The target, a DUF1659 domain-containing protein from Bacillota: MALSSTTIATDLVLVMDNGVGASGQVLTKARKYGAVKTTAVNNDIYAVAQIISGLQDQSLVAVQRKDTVEIENF

The starting nanobody, numbered sequentially along its chain: QVQLQESGGGLVQAGGSLRLSCAASAADIHFDVMGWYRQAPGKERAAAAAAFDLLSDLAADSVKGRFTISRDNAKNTVYLQMNSLKPEDTAVYYCAAYKLGASLYSYWGQGTQVTVSS

Co-folded model of the target and the binder:
């Protein structure tokens, strides 16, 4: 008997600069890209995020990876 | 040495279509991303569309529904189908190819002119 975990989905989230609000607060906007290969390594995820940010009119603030992990008992 | 060669540019009336092609000369190299950028007179170069191994192909919001990217990996070639062209699409279109890794390596073509007349 052993517990195991498998990543079954990966989403890429780009946190984009969205300007400054009326009170001077920094605003951000998240853009989510689904169906990313679950085997992708973080160096490649980050590089792809930089390329995608070139498709946007907003600056990239942060890169996030959201994994859905299934836990199973064998 | 990688070389990218664009073709298919030209003059077209508004509402018309063009298909751009870009072939990479390095048959032994698989590029993880291939894409198209454009630079209109007096503006900065902006991304138009990109095709990725890791996720679905993307297009800039300004051209979504009008431009479609596709690629032929066997030929190291990327295509941009441009439909419903508008005068504001007038620009030099550059092909780009990317190899992912510890460093991001990018390769660029010389550009092809697209002119959309009203």
């Amino acid at each position: 008997m052993a517990l195991s975990s498998t990543t079954i989905a990966t989403d890429l989230v780009l946190v984009m600069d969205n300007g400054v609000g009326a009170s001077g607060q920094v605003l951000t906007k998240a853009r989510k890209y689904g169906a990313v290969k679950t085997t992708a390594v973080n160096n490649d995820i980050y590089a792809v995020a930089q390329i995608i940010s070139g498709l946007q009119d907003q600056s990239l603030v942060a890169v996030q990876r959201k994994d859905t992990v299934e836990i199973e008992n064998f | 040495q990688v070389q990218l060669q664009e073709s298919g540019g030209g003059l077209v009336q508004a509402g018309g279509s063009l298909r751009l092609s870009c072939a990479a000369s390095a048959a032994d190299i698989h590029f993880d991303v291939m894409g198209w950028y454009r630079q209109a007179p007096g503006k900065e170069r902006a991304a138009a569309a990109a095709a990725f191994d890791l996720l679905s192909d993307l297009a800039a919001d300004s051209v979504k529904g009008r431009f479609t990217i596709s690629r032929d990996n066997a030929k190291n070639t990327v295509y941009l189908q441009m439909n419903s062209l508008k005068p504001e699409d007038t620009a030099v279109y550059y092909c780009a190819a990317y190899k992912l890794g510890a460093s991001l390596y990018s390769y660029w073509g010389q550009g092809t002119q697209v002119t959309v007349s009203s």

The site combined a helical stretch of the target, including D44, V48, I51 and I52, with strand residues R31 and Y33 and a loop running through K37. The nanobody's CDR2 supplied F52, L54, L55 and L58, and L54 made a backbone hydrogen bond with target K37. Binder V33 and Y98 rested against target I51, while binder L100 lay against target D44. All structures and outcomes here were computed by a prediction model, and real binding may differ.

Our model suggested that the first step, D53->L, severely hindered recognition of the target. The aspartate only grazed target K37, yet with leucine the nanobody could not be placed reliably. Such a light contact does not explain so large a loss.

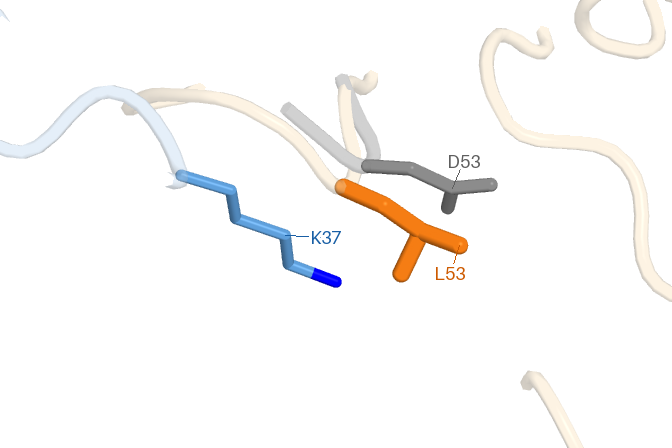
D53->L near target K37, with the old side chain in gray, the new one in orange and the target in blue. The close-ups each come from a single predicted structure, whose polar contacts are dashed; only those that persist from model to model count as bonds in the text.

Set against the starting design, D53->E + L54->I + L55->P was predicted to bind far less well. No dependable complex emerged. Proline may have distorted the backbone beside the hydrogen bond to target K37, but any of the mutations could have contributed.

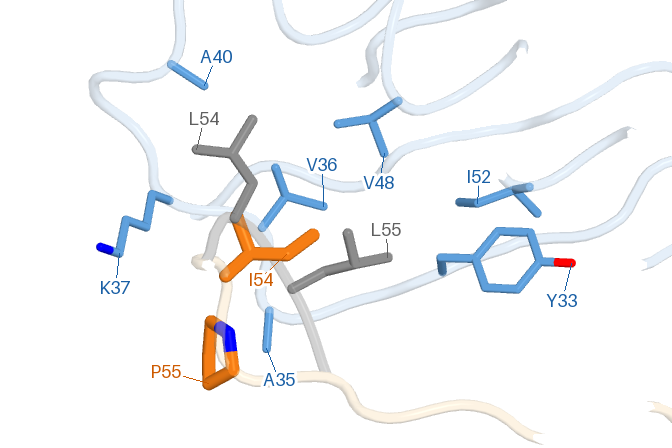
L54->I + L55->P laid onto the earlier pose, near target Y33, V36 and K37.

When F52->W + L55->E + L58->D was modeled, the complex was greatly destabilized. The original residues had touched target Y33 and the greasy helix face around I52. Burying charges there would probably be costly, though the pose was too uncertain to show it.

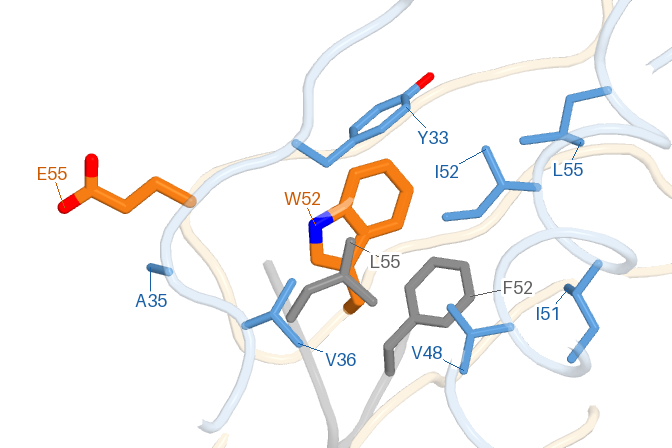
F52->W + L55->E beside target Y33, V48, I51 and I52.

Predicted binding after F52->P + L58->W fell sharply, again without a trustworthy pose. Both positions had leaned on target I52, so removing one ring and adding a larger one nearby may have spoiled the fit.

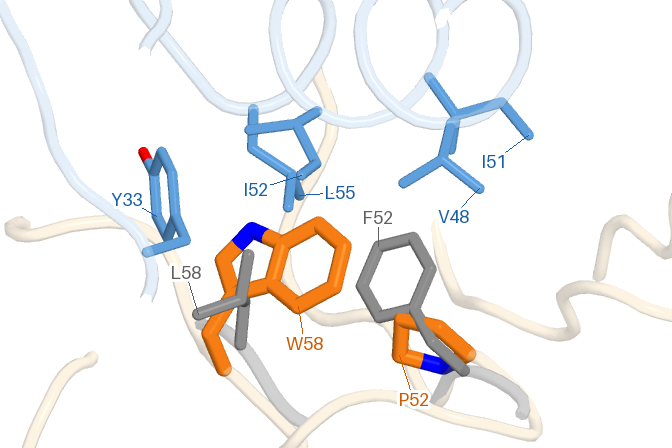
F52->P + L58->W laid onto the earlier pose, near target Y33, I51 and I52.

The model suggested that L58->Q enhanced recognition, and this variant became the current lead. Glutamine kept the contacts with target Y33 and I52 but gave up target L55. A neutral polar tip may suit the edge of this patch, although no new contact at that position explained the gain. In this design, binder L55 reached target V36 and I52 as well as Y33.

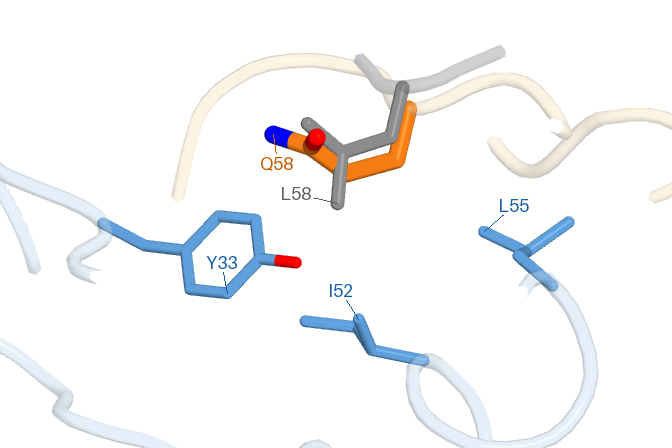
L58->Q beside target Y33, I52 and L55.

The I29->T + L54->I + L55->M variant was about level with the current lead in predicted binding, and was not kept. Binder position 29 stayed clear of the target. I54 preserved the backbone bond but traded packing against target K37 and D44 for I45 and V48, and M55 also reached V48. Losing a hydrogen bond between binder G101 and target N43 may have offset these gains.

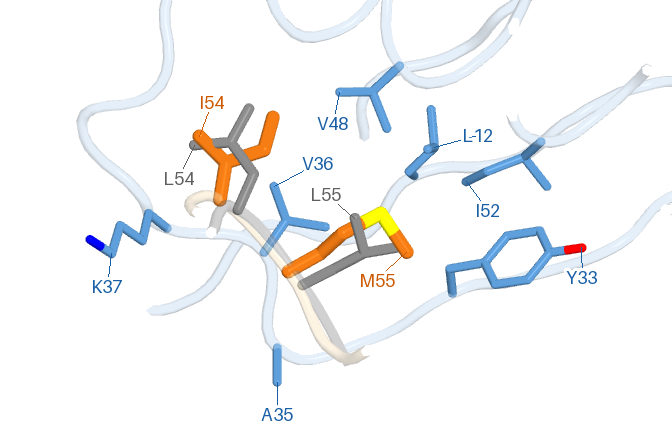
L54->I + L55->M among target Y33, V36, K37, V48 and I52.

Modeling V33->I + D53->G + L55->I left the complex much less stable, with no convincing placement. These mutations added bulk beside target I51, loosened the CDR2 backbone and reshaped a side chain touching target Y33, V36 and I52. Their effects could not be separated.

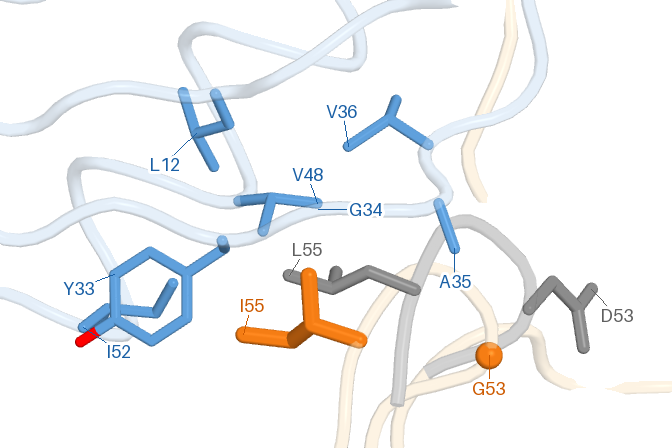
D53->G + L55->I near target Y33, V36 and I52.

After D53->Y + L100->F, expected binding dropped steeply. F100 added target V48 to the existing D44 contact, but Y53 found no lasting partner. Binder L55 also slipped off target I52, and the G101 hydrogen bond disappeared. Given the first step, replacing D53 was a plausible culprit.

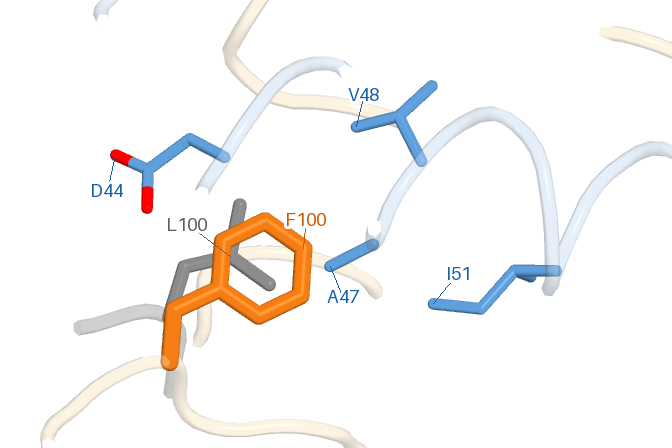
L100->F beside target D44, A47, V48 and I51.

According to the model, L100->R hindered recognition. Arginine formed a salt bridge with target D44, and binder Y98 and Y105 gained contacts along the helix, while the G101 hydrogen bond was lost. The contacts alone do not explain the decline, but an exposed salt bridge often barely repays the cost of stripping water from its charges.

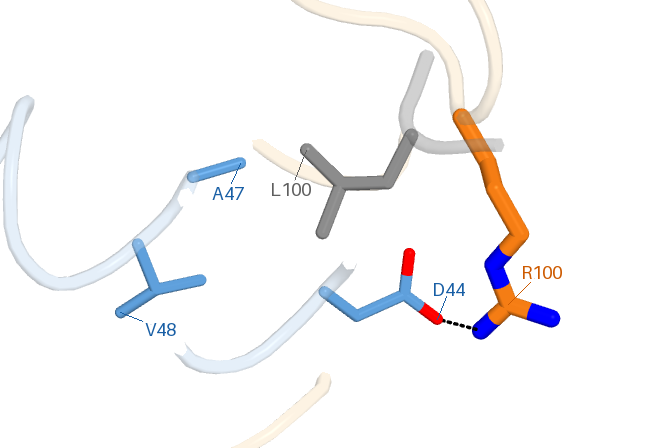
L100->R beside target D44, A47 and V48.

Compared with the current lead, L54->Y + L55->G was computed to be far inferior, and its position on the target was unresolved. Glycine removed the side chain that met target Y33, V36 and I52, while tyrosine may have been too large for the space by K37 and A40.

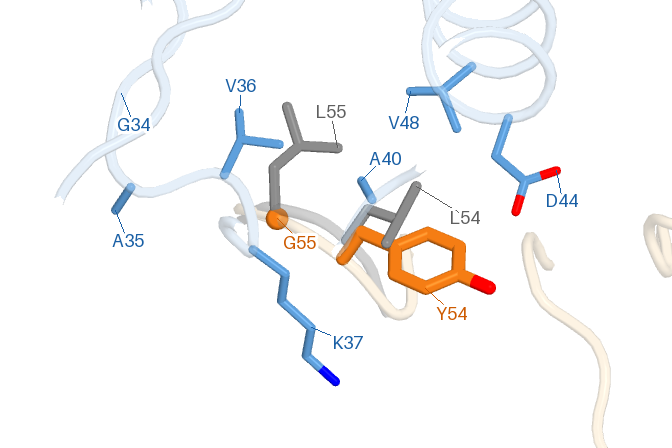
L54->Y + L55->G laid onto the earlier pose, near target V36, K37, A40 and D44.

When L54->F + L55->V + Y98->L was modeled, the complex was badly destabilized and no reliable pose remained. All the new residues were hydrophobic, so greasiness alone was apparently not enough. Valine shortened the reach of binder position 55, and leucine removed a ring that had rested on target I51.

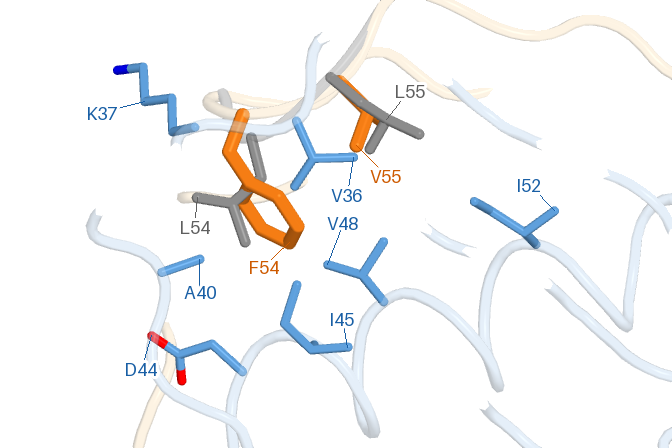
L54->F + L55->V laid onto the earlier pose, near target V36, K37, V48 and I52.

With D53->Y alone, predicted binding was greatly reduced and the nanobody had no settled placement. This mutation could therefore account for the earlier loss alongside L100->F. Since the aspartate hardly touched the target, it may instead help hold CDR2 in shape.

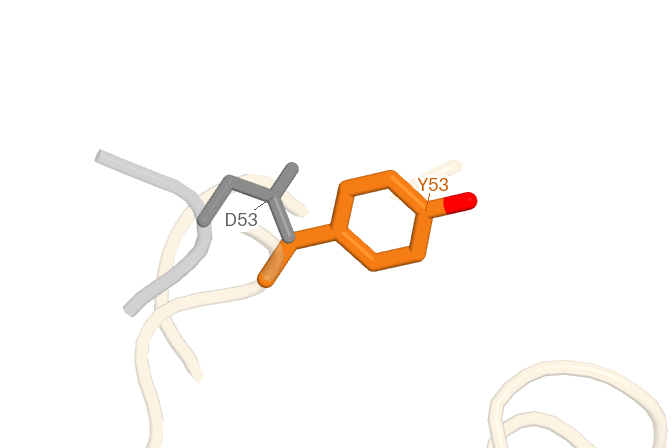
D53->Y laid onto the earlier pose, with no target residue close enough to be drawn.

Our model suggested that L54->W + L55->F strongly impaired recognition. Neighboring aromatic rings may have crowded the space between the target's K37 loop and its helix, though there was no credible pose to confirm this.

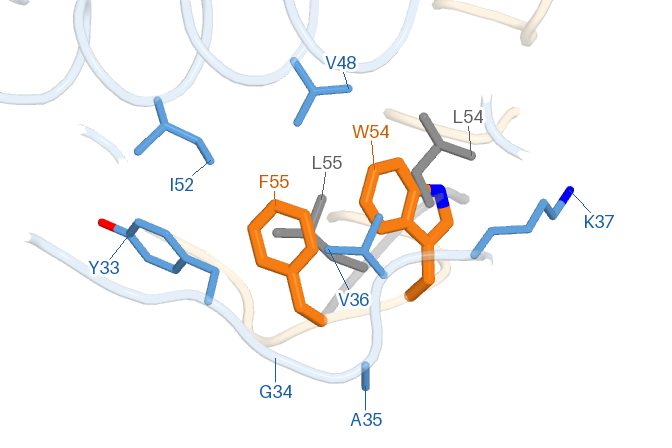
L54->W + L55->F near target Y33, V36, K37 and V48.

Against the current lead, L54->I + S56->P + L100->F was predicted to be superior, and it took over. I54 retained leucine's backbone bond and packing while adding target I45 and V48. P56 met target A35, where serine had made no lasting contact, and may also have stiffened the loop. F100 reached target V48. Together these additions seem to have outweighed losing the G101 hydrogen bond, but none could be credited alone.

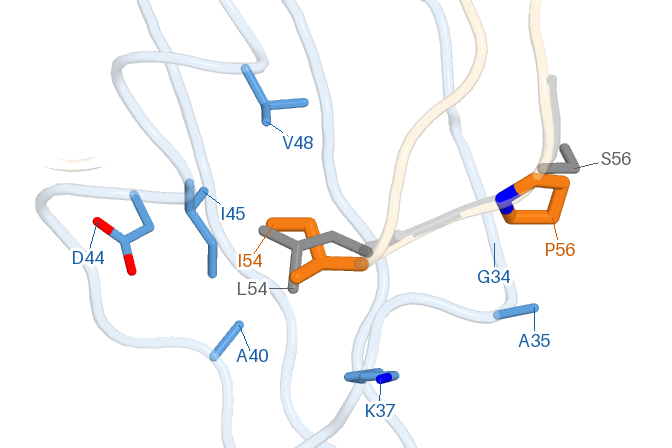
L54->I + S56->P beside target A35, K37, A40, I45 and V48.

In the model, I54->V + F100->D greatly destabilized the complex. Valine kept the backbone bond but nestled against only target A40. D100 replaced a ring with a negative charge beside target D44, a likely source of repulsion. The salt bridge from binder D61 to target R31 also vanished.

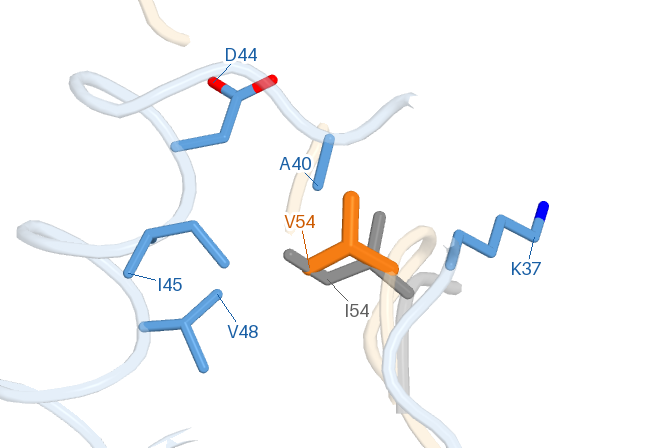
I54->V beside target K37, A40, D44, I45 and V48.

Computed binding after I54->S fell heavily. Serine hydrogen-bonded to the backbone of target A35, but isoleucine's packing and the backbone bond with K37 were gone, and neighboring CDR2 contacts loosened. New salt bridges from binder D32 and D53 to target K37 did not compensate, suggesting that position 54 works as a hydrophobic anchor.

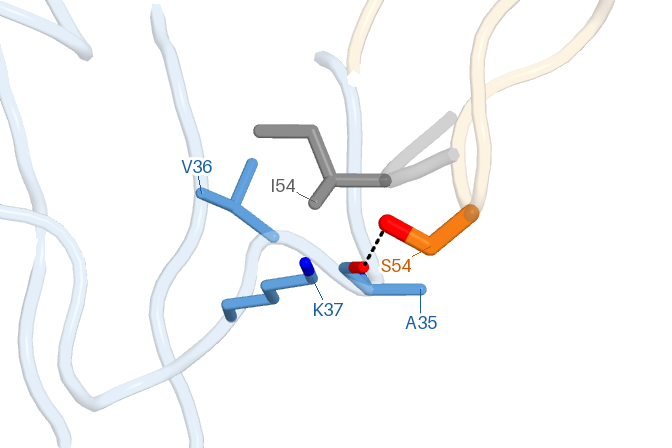
I54->S near target A35, V36 and K37, with the old binder laid onto the new pose.

The model indicated that D53->L + L55->F + Y98->I seriously hindered recognition. F55 gained target L12 and V48, but I98 lost target A47 and only brushed I51. The variant also carried D53->L, which had been damaging by itself, so it said little about the worth of F55.

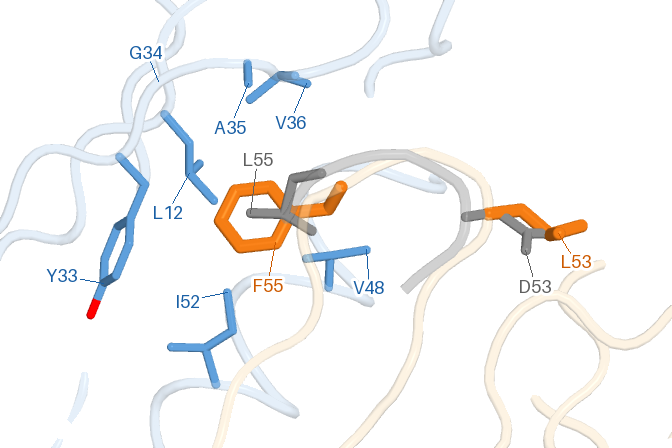
D53->L + L55->F near target L12, Y33, V36, V48 and I52.

The F52->P + L55->M variant surpassed the current lead in predicted binding and replaced it. Proline kept target V48 but released I51 and I52. Methionine added target L12 and V48 to Y33, V36 and I52, and binder F100 now reached I51. Perhaps removing the ring at position 52 let its neighbors settle closer. Each mutation had appeared earlier in a combination that brought no gain, so context probably mattered.

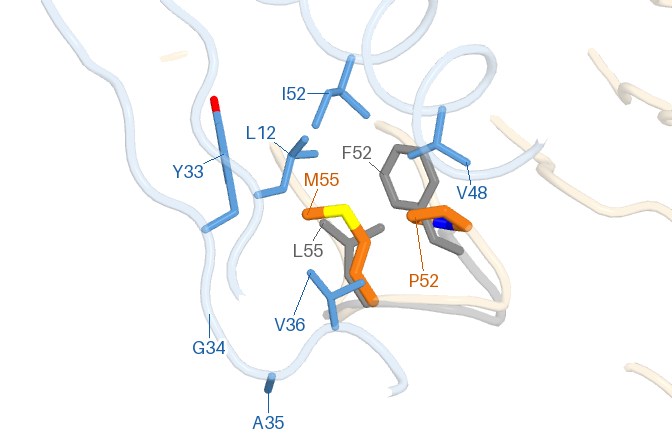
F52->P + L55->M among target L12, Y33, V36, V48 and I52.

When P56->L + Y98->L + F100->L was modeled, the complex was much weakened. L56 scarcely reached target A35, although L98 still touched I51. L100 held only target A47, where phenylalanine had also covered D44, V48 and I51. The thinner coverage of both loop and helix likely contributed.

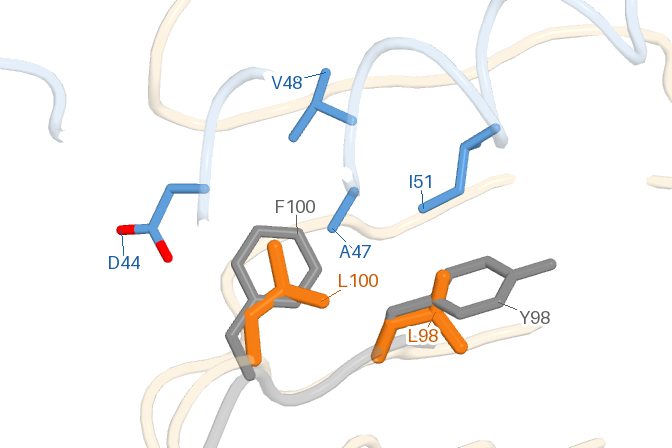
Y98->L + F100->L beside target D44, A47, V48 and I51.

The best design carried F52->P + L54->I + L55->M + S56->P + L58->Q + L100->F. It had a confidently modeled interface and was predicted to bind far better than the start.

Its sequence: QVQLQESGGGLVQAGGSLRLSCAASAADIHFDVMGWYRQAPGKERAAAAAAPDIMPDQAADSVKGRFTISRDNAKNTVYLQMNSLKPEDTAVYYCAAYKFGASLYSYWGQGTQVTVSS

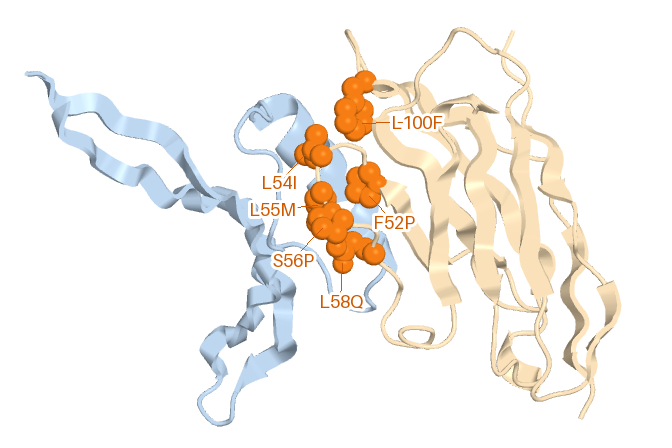
The final complex, with the target in pale blue, the binder in pale orange and the changed side chains as orange spheres.

For this target, the predictions favor well-fitted hydrophobic side chains across the helix and the neighboring loop and strands. Binder position 54 suits a medium aliphatic residue such as isoleucine, touching target A40, I45 and V48 while its backbone bonds to K37. At 55, a long, flexible methionine reaches target L12, Y33, V36, V48 and I52. Prolines at 52 and 56 and phenylalanine at 100 were favored in combination, with F100 joining binder V33 and Y98 around target I51. Neutral glutamine at 58 suits the edge by target Y33, and binder D61 pairs with target R31.

The predictions also favor keeping D53 despite its slight contact, and keeping Y98, whose replacements were tested only in groups. They argue against small or aromatic residues at 54, and against a charge at 100, even one that pairs with target D44.